Swapping residues in a nanobody against a DinB-like domain-containing protein

Target, a DinB-like domain-containing protein: MAATDELATLFLEFSRKKLLNQYWPRLRECVAPLTPEQLWWRPNPASNSIGNLLLHLNGNVRQWLVASFNKDEDKRDRPAEFAAKEGAIAAELLAKLSATLDAAAAVLDRLTVAELLAPYEIQGYHVRGLDAVYQVVEHFGLHYGQIAYITKSLTGRDLGFHKELNKSGRAH

Starting nanobody, numbered sequentially along its chain: EVQLQASGGGLVQAGGSLRLSCAASRSISLFISMGWYRQAPGKQRELVASIRDFEPPKYPDSVKGRFAISRDNAENTVYLQMNSLKPEDTAVYYCNTRYTTTTEFWGQGTQVTVSS

Predicted starting complex, target first:
């Protein structure tokens, strides 16, 4: 009883910290300086842009965490997240995701052991509340890693990389 | 909603040390970040230290190596240890917290005066 409550508290606190204290600030740092071209760039037709991944993260967090535990209507349009090709700038996508993360934090701050153990139907899956929280944190980290990788690839090329290499690389 | 109370300022000789405290009315373990800012007369408020989970503390070059931010979750308090103080460190020091992605709170300032 007391151990179960303590474990749930620690799980919820750490989940919140991963999303808001670790992944969000790092993701924002990656994305905030991107031009619209960089934001919607795809390495090939089979790959997603950073813009797609931001919309996808927003949809996942809202569906699996915010809507499910608030018992709100699920209006997610997942195919539209990956079909998007333009229209938004980095600041707009970041503002949307920021609002979703604040809503998610409000849920995580109030979730109970009973809700973590309870069954939910989300995106056609039958899961426990605990599974839904874990999935959101894991999924966010996975796509943050993809965004960070793409951003470093793009930013390294665009920040005068040739100047630095010409000075030090040619001297060797 | 979150109240922050900064204290520990005062008058100190150049080369001396001070420790500032910022007590929070809520648990600090959930805050996204906590920081110290300072504002000298006629100047813009500037960050002097910040702390968040999963990262080392951050400092501007003007105070790096001299100032250290720390926190005590049990006391709900954030500290700023200021060593090797210089007259140019004279300012009102404010603590700040970011509770959500959009919500932040500021404490009342504490005066630090460093005489030559």
């Amino acid at each position: 009883m007391a151990a179960t409550d303590e474990l749930a508290t620690l799980f919820l606190e750490f989940s919140r910290k991963k999303l808001l204290n670790q992944y969000w600030p790092r993701l924002r740092e990656c994305v905030a300086p991107l031009t619209p071209e960089q934001l919607w760039w795809r390495p090939n037709p089979a790959s997603n842009s950073i813009g797609n991944l931001l919309l996808h993260l927003n949809g996942n967090v809202r569906q699996w965490l915010v809507a499910s535990f608030n018992k709100d209507e699920d209006k997610r349009d997942r195919p539209a997240e990956f079909a998007a090709k333009e229209g938004a700038i980095a600041a707009e996508l970041l503002a949307k995701l920021s609002a979703t993360l604040d809503a998610a934090a409000a849920v995580l701050d109030r979730l109970t052991v009973a809700e973590l153990l309870a069954p939910y139907e989300i995106q056609g899956y039958h899961v426990r509340g605990l599974d839904a929280v874990y999935q959101v944190v894991e999924h966010f980290g996975l796509h943050y890693g993809q965004i960070a990788y793409i951003t470093k690839s793009l930013t390294g090329r665009d920040l005068g990389f040739h100047k630095e290499l010409n000075k030090s690389g040619r001297a060797h | 909603e979150v109240q922050l109370q900064a204290s520990g300022g005062g008058l100190v000789q150049a080369g001396g040390s001070l420790r500032l405290s910022c007590a929070a009315s809520r648990s600090i373990s959930l805050f996204i970040s906590m920081g110290w800012y300072r504002q000298a007369p006629g100047k813009q408020r500037e960050l002097v230290a910040s702390i968040r989970d999963f990262e080392p503390p951050k400092y501007p070059d003007s105070v790096k190596g001299r100032f250290a931010i720390s926190r005590d979750n049990a006391e709900n308090t954030v500290y700023l240890q200021m060593n090797s103080l210089k007259p140019e460190d004279t300012a009102v020091y404010y603590c700040n917290t970011r509770y959500t992605t959009t919500t932040e709170f500021w404490g009342q300032g504490t005066q630090v005066t460093v005489s030559s």

All structures and binding effects here come from computation, not measurement.

1. The first mutant combines Asp53Ser, Tyr99Gln and Thr100Ser. In CDR2, Asp53 forms a salt bridge with target Lys17 and a hydrogen bond with target Asn21, while the two CDR3 residues only graze the target. Do these swaps compromise predicted recognition? Yes, it suffers, and the starting design stays. No reliable pose emerges, but losing the negative charge beside Lys17 is a plausible cause.

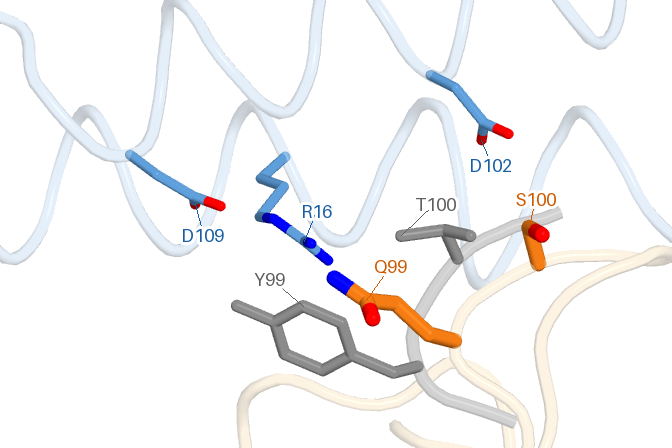
Tyr99Gln and Thr100Ser are overlaid on the earlier pose near target Arg16, Asp102 and Asp109, with old side chains gray, new ones orange and target residues blue. In every panel, a dashed line is a polar contact in that particular model; the text counts only contacts that most of the models share.

2. Arg52Phe, Asp53Pro and Glu55Tyr all fall in CDR2. Arg52 brushes target Asn21 and Pro25, while Asp53 and Glu55 pair with target Lys17 and Arg26. Could you tell me whether these swaps improve predicted affinity? No, it drops. The mutant's placement is uncertain, though removing both acids presumably leaves two positive target side chains without partners.

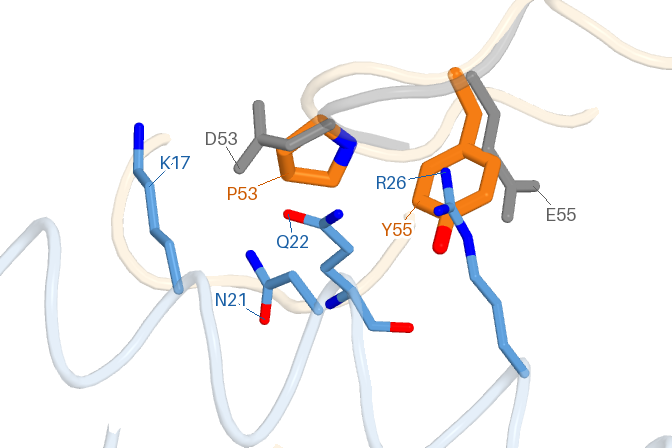
Glu55Tyr and Asp53Pro are overlaid on the earlier pose near target Lys17, Asn21, Gln22 and Arg26.

3. Next come Arg52Lys, Phe54Trp and Thr102Ser. Arg52 is marginal to the interface, Phe54 lies against target Phe14, Lys17, Asn21 and Gln22, and Thr102 in CDR3 hydrogen-bonds to target Asp102. What's the verdict? Unfavourable, with weaker predicted binding. There is no trustworthy pose to inspect. Each swap keeps its chemical class, so shape may be at fault, perhaps the larger ring at 54.

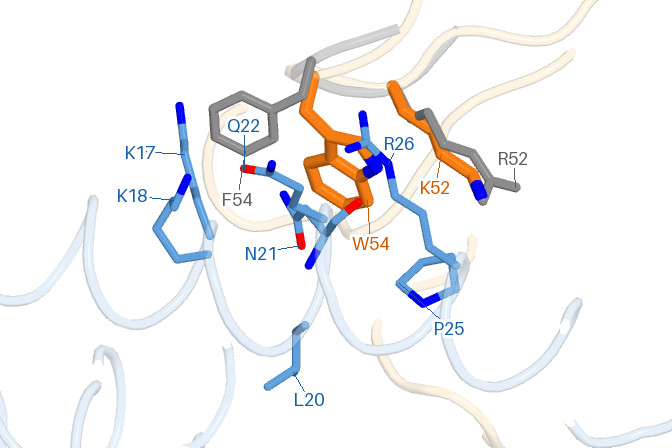
Phe54Trp and Arg52Lys are overlaid on the earlier pose near target Lys17, Asn21, Gln22 and Arg26.

4. Phe31Ser, Asp53Asn and Thr102Ile touch all three loops. The backbone of Phe31 in CDR1 bonds to target Asn21, Asp53 pairs with target Lys17, and Thr102 bonds to target Asp102. Is this mutant expected to bind worse? Yes, worse, and its position is unresolved. Asparagine lacks the charge and isoleucine the hydroxyl, so either lost polar contact could be responsible.

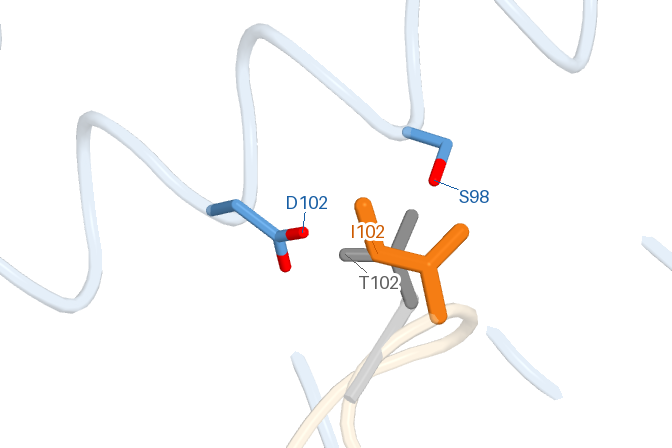
Thr102Ile is overlaid on the earlier pose beside target Ser98 and Asp102.

5. This mutant carries Phe54Trp, Glu55Asp and Thr101Tyr. Phe54 rests on the target around Phe14, and Glu55 reaches target Arg26. Thr101 sits against target Trp24 and hydrogen-bonds to target Ser98 and Asp102. Do the swaps reduce predicted affinity? Yes, they reduce it. Without a dependable pose the reason is a guess: tyrosine may overfill a snug site, or the shorter acid may fall short of Arg26.

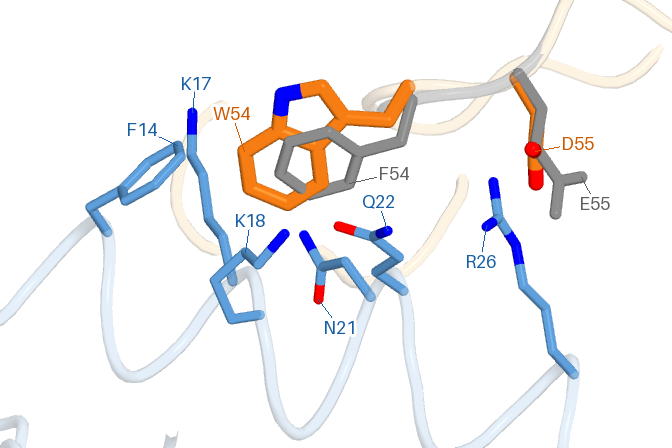
Phe54Trp and Glu55Asp are overlaid on the earlier pose near target Phe14, Lys17, Gln22 and Arg26.

6. Now take Leu30Lys, Arg52Ser and Phe54Pro. Leu30 in CDR1 leans on target Glu13 and bonds through its backbone to target Arg16. Arg52 skims target Asn21, and Phe54 covers the patch around target Phe14. Is predicted recognition compromised? No, it improves, and all three swaps enter the best design so far. Lys30 keeps the backbone bond, lies along Arg16 and gains a salt bridge with target Asp109. Ser52 hardly meets the target, and Pro54 retains only Phe14. Binder Ser29 and Phe31 lose their backbone bonds, and Asp53 now bonds to Asn21 through its backbone. The new charge pair may outweigh the losses, though no swap is tested alone.

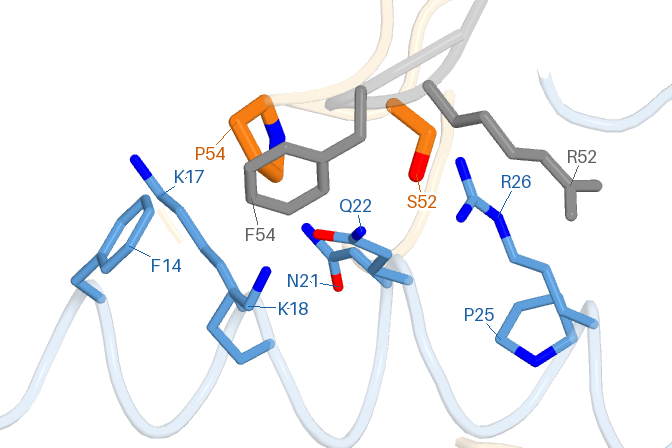
Phe54Pro and Arg52Ser are shown with target Phe14, Lys17, Asn21 and Pro25.

7. Ile32Phe and Ser52Gly follow. Ile32 in CDR1 nestles against target Leu20 and Asn21, and Ser52 just reaches Asn21. Does this pair improve predicted affinity? No, it falls, and the mutant cannot be placed with confidence. A rigid ring may fit Leu20 less well than a branched aliphatic side chain, or glycine may loosen CDR2.

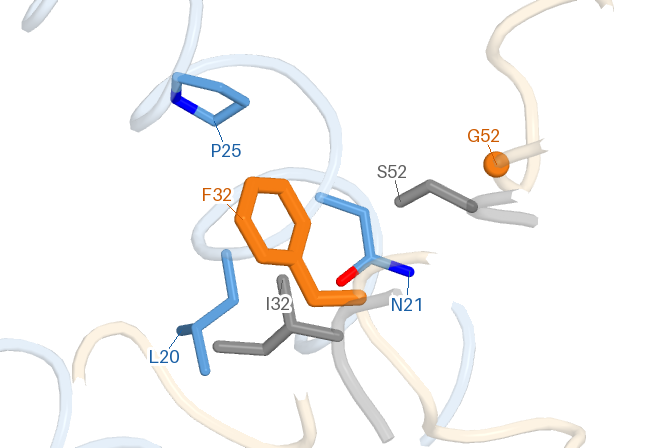
Ile32Phe and Ser52Gly are shown with target Leu20, Asn21 and Pro25.

8. Consider Phe31Tyr, Asp53Glu and Thr101Ser. Phe31 now only grazes target Asn21, Asp53 holds target Lys17, and Thr101 fits among target Trp24, Ser98 and Asp102. How do they fare? Unfavourably, with much weaker predicted binding and no settled pose. The contacts do not explain so large a loss from such mild swaps, though the length of the acid at 53 may matter.

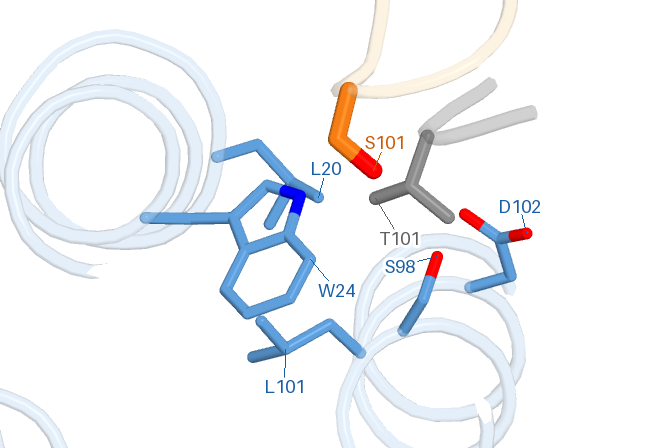
Thr101Ser is shown with target Trp24, Ser98 and Asp102.

9. Ser52Tyr and Asp53Asn alter neighbours in CDR2. Ser52 has slight contact with target Asn21, and Asp53 engages both Asn21 and target Lys17. Is this mutant predicted to bind worse? Yes, far worse. Its binding mode is unclear, but asparagine again removes the charge facing Lys17, and tyrosine may crowd the loop.

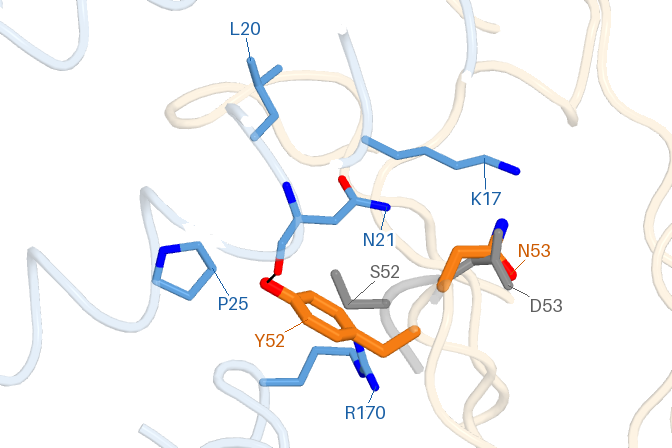
Asp53Asn and Ser52Tyr are shown with target Lys17, Leu20, Asn21 and Pro25.

10. Here the swaps are Phe31Leu, Pro54Glu and Thr102Ser. Pro54 rests on target Phe14, while Phe31 lightly touches target Asn21 and Thr102 skims target Ser98 and Asp102. Do they lower predicted affinity? Yes, sharply, leaving no credible pose. Glutamate may be a poor neighbour for an aromatic ring, and it gives up the backbone restraint that proline supplies.

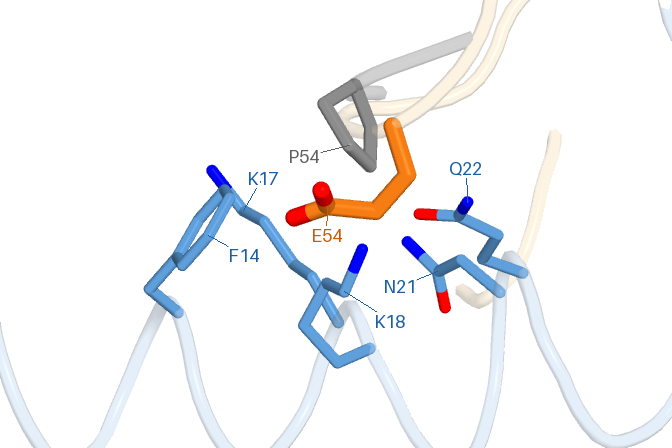
Pro54Glu is overlaid on the earlier pose near target Phe14, Lys17 and Asn21.

11. Lys30Tyr and Thr102Ser accompany Pro54Phe, a return to the starting residue. Lys30 pairs with target Asp109, Pro54 touches target Phe14, and Thr102 hovers near target Asp102. Does predicted recognition suffer? Yes, it is compromised. The pose is uncertain, but tyrosine cannot form the salt bridge, and restoring the ring at 54 does not appear to compensate.

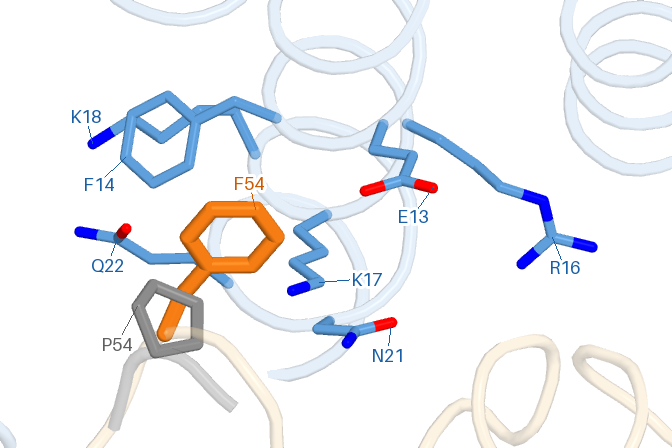
Pro54Phe is overlaid on the earlier pose near target Phe14, Lys17, Asn21 and Gln22.

12. Thr100Ser and Thr101Ala trim CDR3. Thr100 scarcely reaches target Asp102, whereas Thr101 contacts target Trp24 and makes several hydrogen bonds with target Ser98 and Asp102. Would you expect predicted affinity to improve? Yes, it improves, and both swaps join the best design so far. Ser100 now hydrogen-bonds to Asp102. Ala101 loses the hydroxyl's bonds but keeps the packing against Trp24 and Ser98 and the backbone bond to Asp102. Binder Thr102 settles on Ser98 and Pro54 on target Lys17, while binder Arg98 comes close to target Arg28, a like charge. Smaller side chains may let the loop seat more closely.

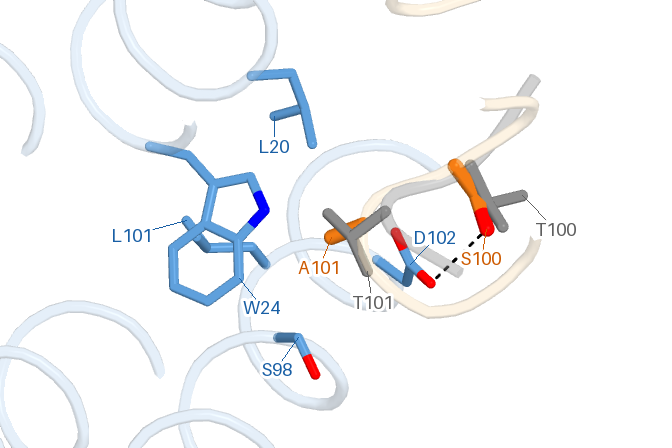
Thr101Ala and Thr100Ser are shown with target Trp24, Ser98 and Asp102.

13. The next mutant has Ile32Val, Pro54Asp and Glu55Lys. Ile32 touches target Leu20, Pro54 lies against target Lys17, and Glu55 pairs with target Arg26. What's the verdict on these? Unfavourable, with far weaker predicted binding. No convincing pose is found. Lysine at 55 would turn attraction to Arg26 into repulsion, and valine may reach Leu20 less well.

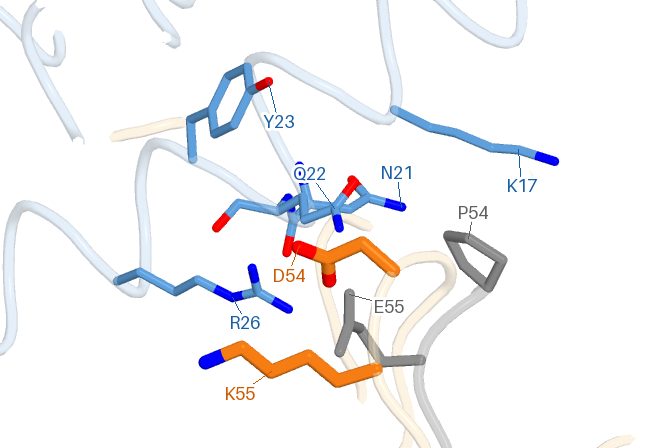
Pro54Asp and Glu55Lys are overlaid on the earlier pose near target Lys17, Gln22 and Arg26.

14. Ser52Thr and Ser100Thr each add a methyl group. Ser52 sits at the edge of target Asn21, and Ser100 bonds to target Asp102. Is the mutant expected to bind worse? Yes, much worse. Thr100 keeps the hydrogen bond and Thr52 presses on Asn21, but Pro54 loses contact with target Lys17. Branching at 52 may shift CDR2, although these small changes hardly account for the size of the drop.

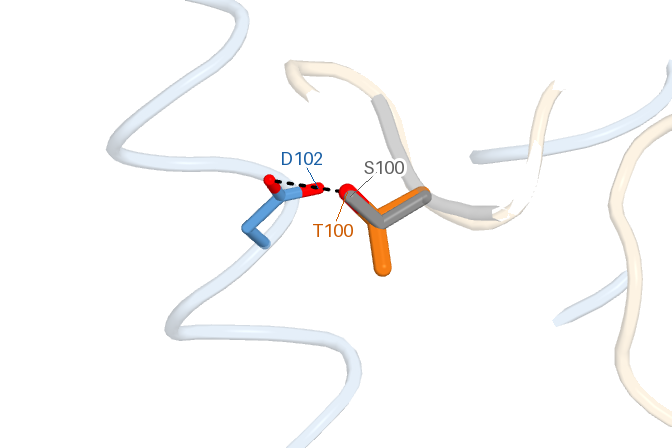
Ser100Thr is shown beside target Asp102.

15. Lys30Arg, Arg98Glu and Ala101Thr come together. Lys30 lies along target Arg16 and pairs with target Asp109, Arg98 in CDR3 is near target Arg28, and Ala101 tucks against target Trp24 and Ser98. Do they reduce predicted affinity? Yes, greatly, and the pose is in doubt. An acid ought to suit Arg28, so the cost may lie in the bulkier residues at 30 and 101.

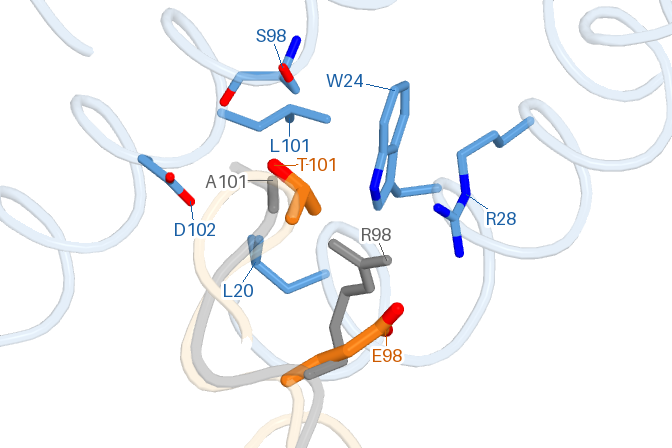
Ala101Thr and Arg98Glu are overlaid on the earlier pose near target Trp24, Arg28, Ser98 and Asp102.

16. This mutant combines Lys30Arg, Glu55Trp and Thr102Ala. Lys30 and Glu55 form salt bridges with target Asp109 and Arg26. Thr102 rests on target Ser98 and Ala99 and bonds to target Asp102 through both side chain and backbone. Is predicted recognition compromised? Yes, severely. Arg30 keeps its salt bridge but brings its charge close to target Arg16. Trp55 trades the Arg26 pairing for contact with target Phe14, Lys18, Asn21 and Gln22, and Ala102 keeps only the backbone bond. Binder Lys58 gains a salt bridge with target Glu29, and Ala101 a backbone bond to target Trp24, but these gains apparently cannot offset the repulsion and lost contacts.

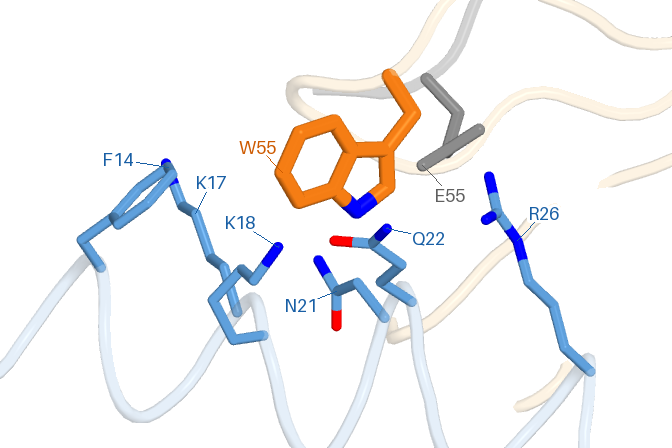
Glu55Trp is shown with target Phe14, Lys18, Asn21, Gln22 and Arg26.

17. Now consider Ser29Val, Tyr59Leu and Arg98Glu. Neither Ser29 in CDR1 nor Tyr59 in CDR2 has a steady contact with the target, and Arg98 faces target Arg28. Do these swaps improve predicted affinity? Yes, it improves, and all three are kept. Glu98 forms a salt bridge with Arg28, while Val29 and Leu59 still make no lasting contact. Turning repulsion into attraction is the likeliest reason, though indirect effects of the other two cannot be excluded. Arg98Glu also appears in mutant 15, so its companions evidently matter.

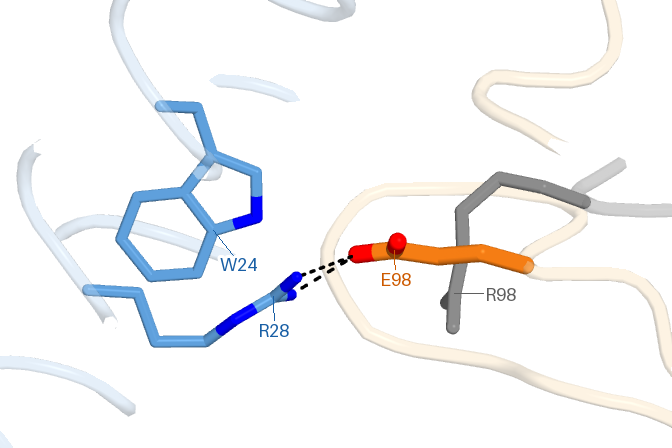
Arg98Glu is shown with target Trp24 and Arg28.

Mutant 17 is the best overall, carrying Ser29Val, Leu30Lys, Arg52Ser, Phe54Pro, Tyr59Leu, Arg98Glu, Thr100Ser and Thr101Ala. It is predicted to bind far better than the starting design, with moderate confidence in the modelled interface.

Final sequence: EVQLQASGGGLVQAGGSLRLSCAASRSIVKFISMGWYRQAPGKQRELVASISDPEPPKLPDSVKGRFAISRDNAENTVYLQMNSLKPEDTAVYYCNTEYSATTEFWGQGTQVTVSS

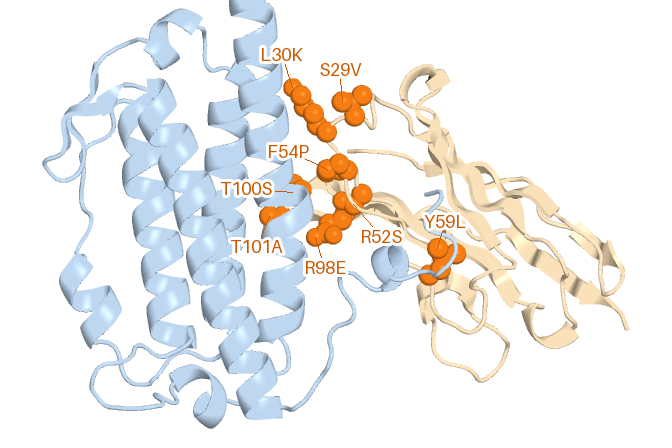
The whole final complex is shown with the target pale blue, the binder pale orange and side chains that differ from the start as orange spheres.

On this largely helical surface, the predictions favour matched charges: binder Lys30 against target Asp109, and binder Asp53, Glu55 and Glu98 against target Lys17, Arg26 and Arg28. Framework Lys64 adds a salt bridge with target Glu164. They also favour compact side chains, with binder Ile32 on target Leu20, Pro54 on target Lys17, Ala101 against target Trp24 and Ser98, and serine at 52. The hydroxyls of binder Ser100 and Thr102, helped by the CDR3 backbone, bond to target Asp102.

The predictions disfavour mutants that replace Asp53, Glu55, Ile32 or Thr102, that put arginine or tyrosine in place of Lys30, or that bring tryptophan or an acid to 54. Because swaps always come in groups, each preference is an inference, but the pattern favours keeping the charge pairs and avoiding added bulk at the loop tips.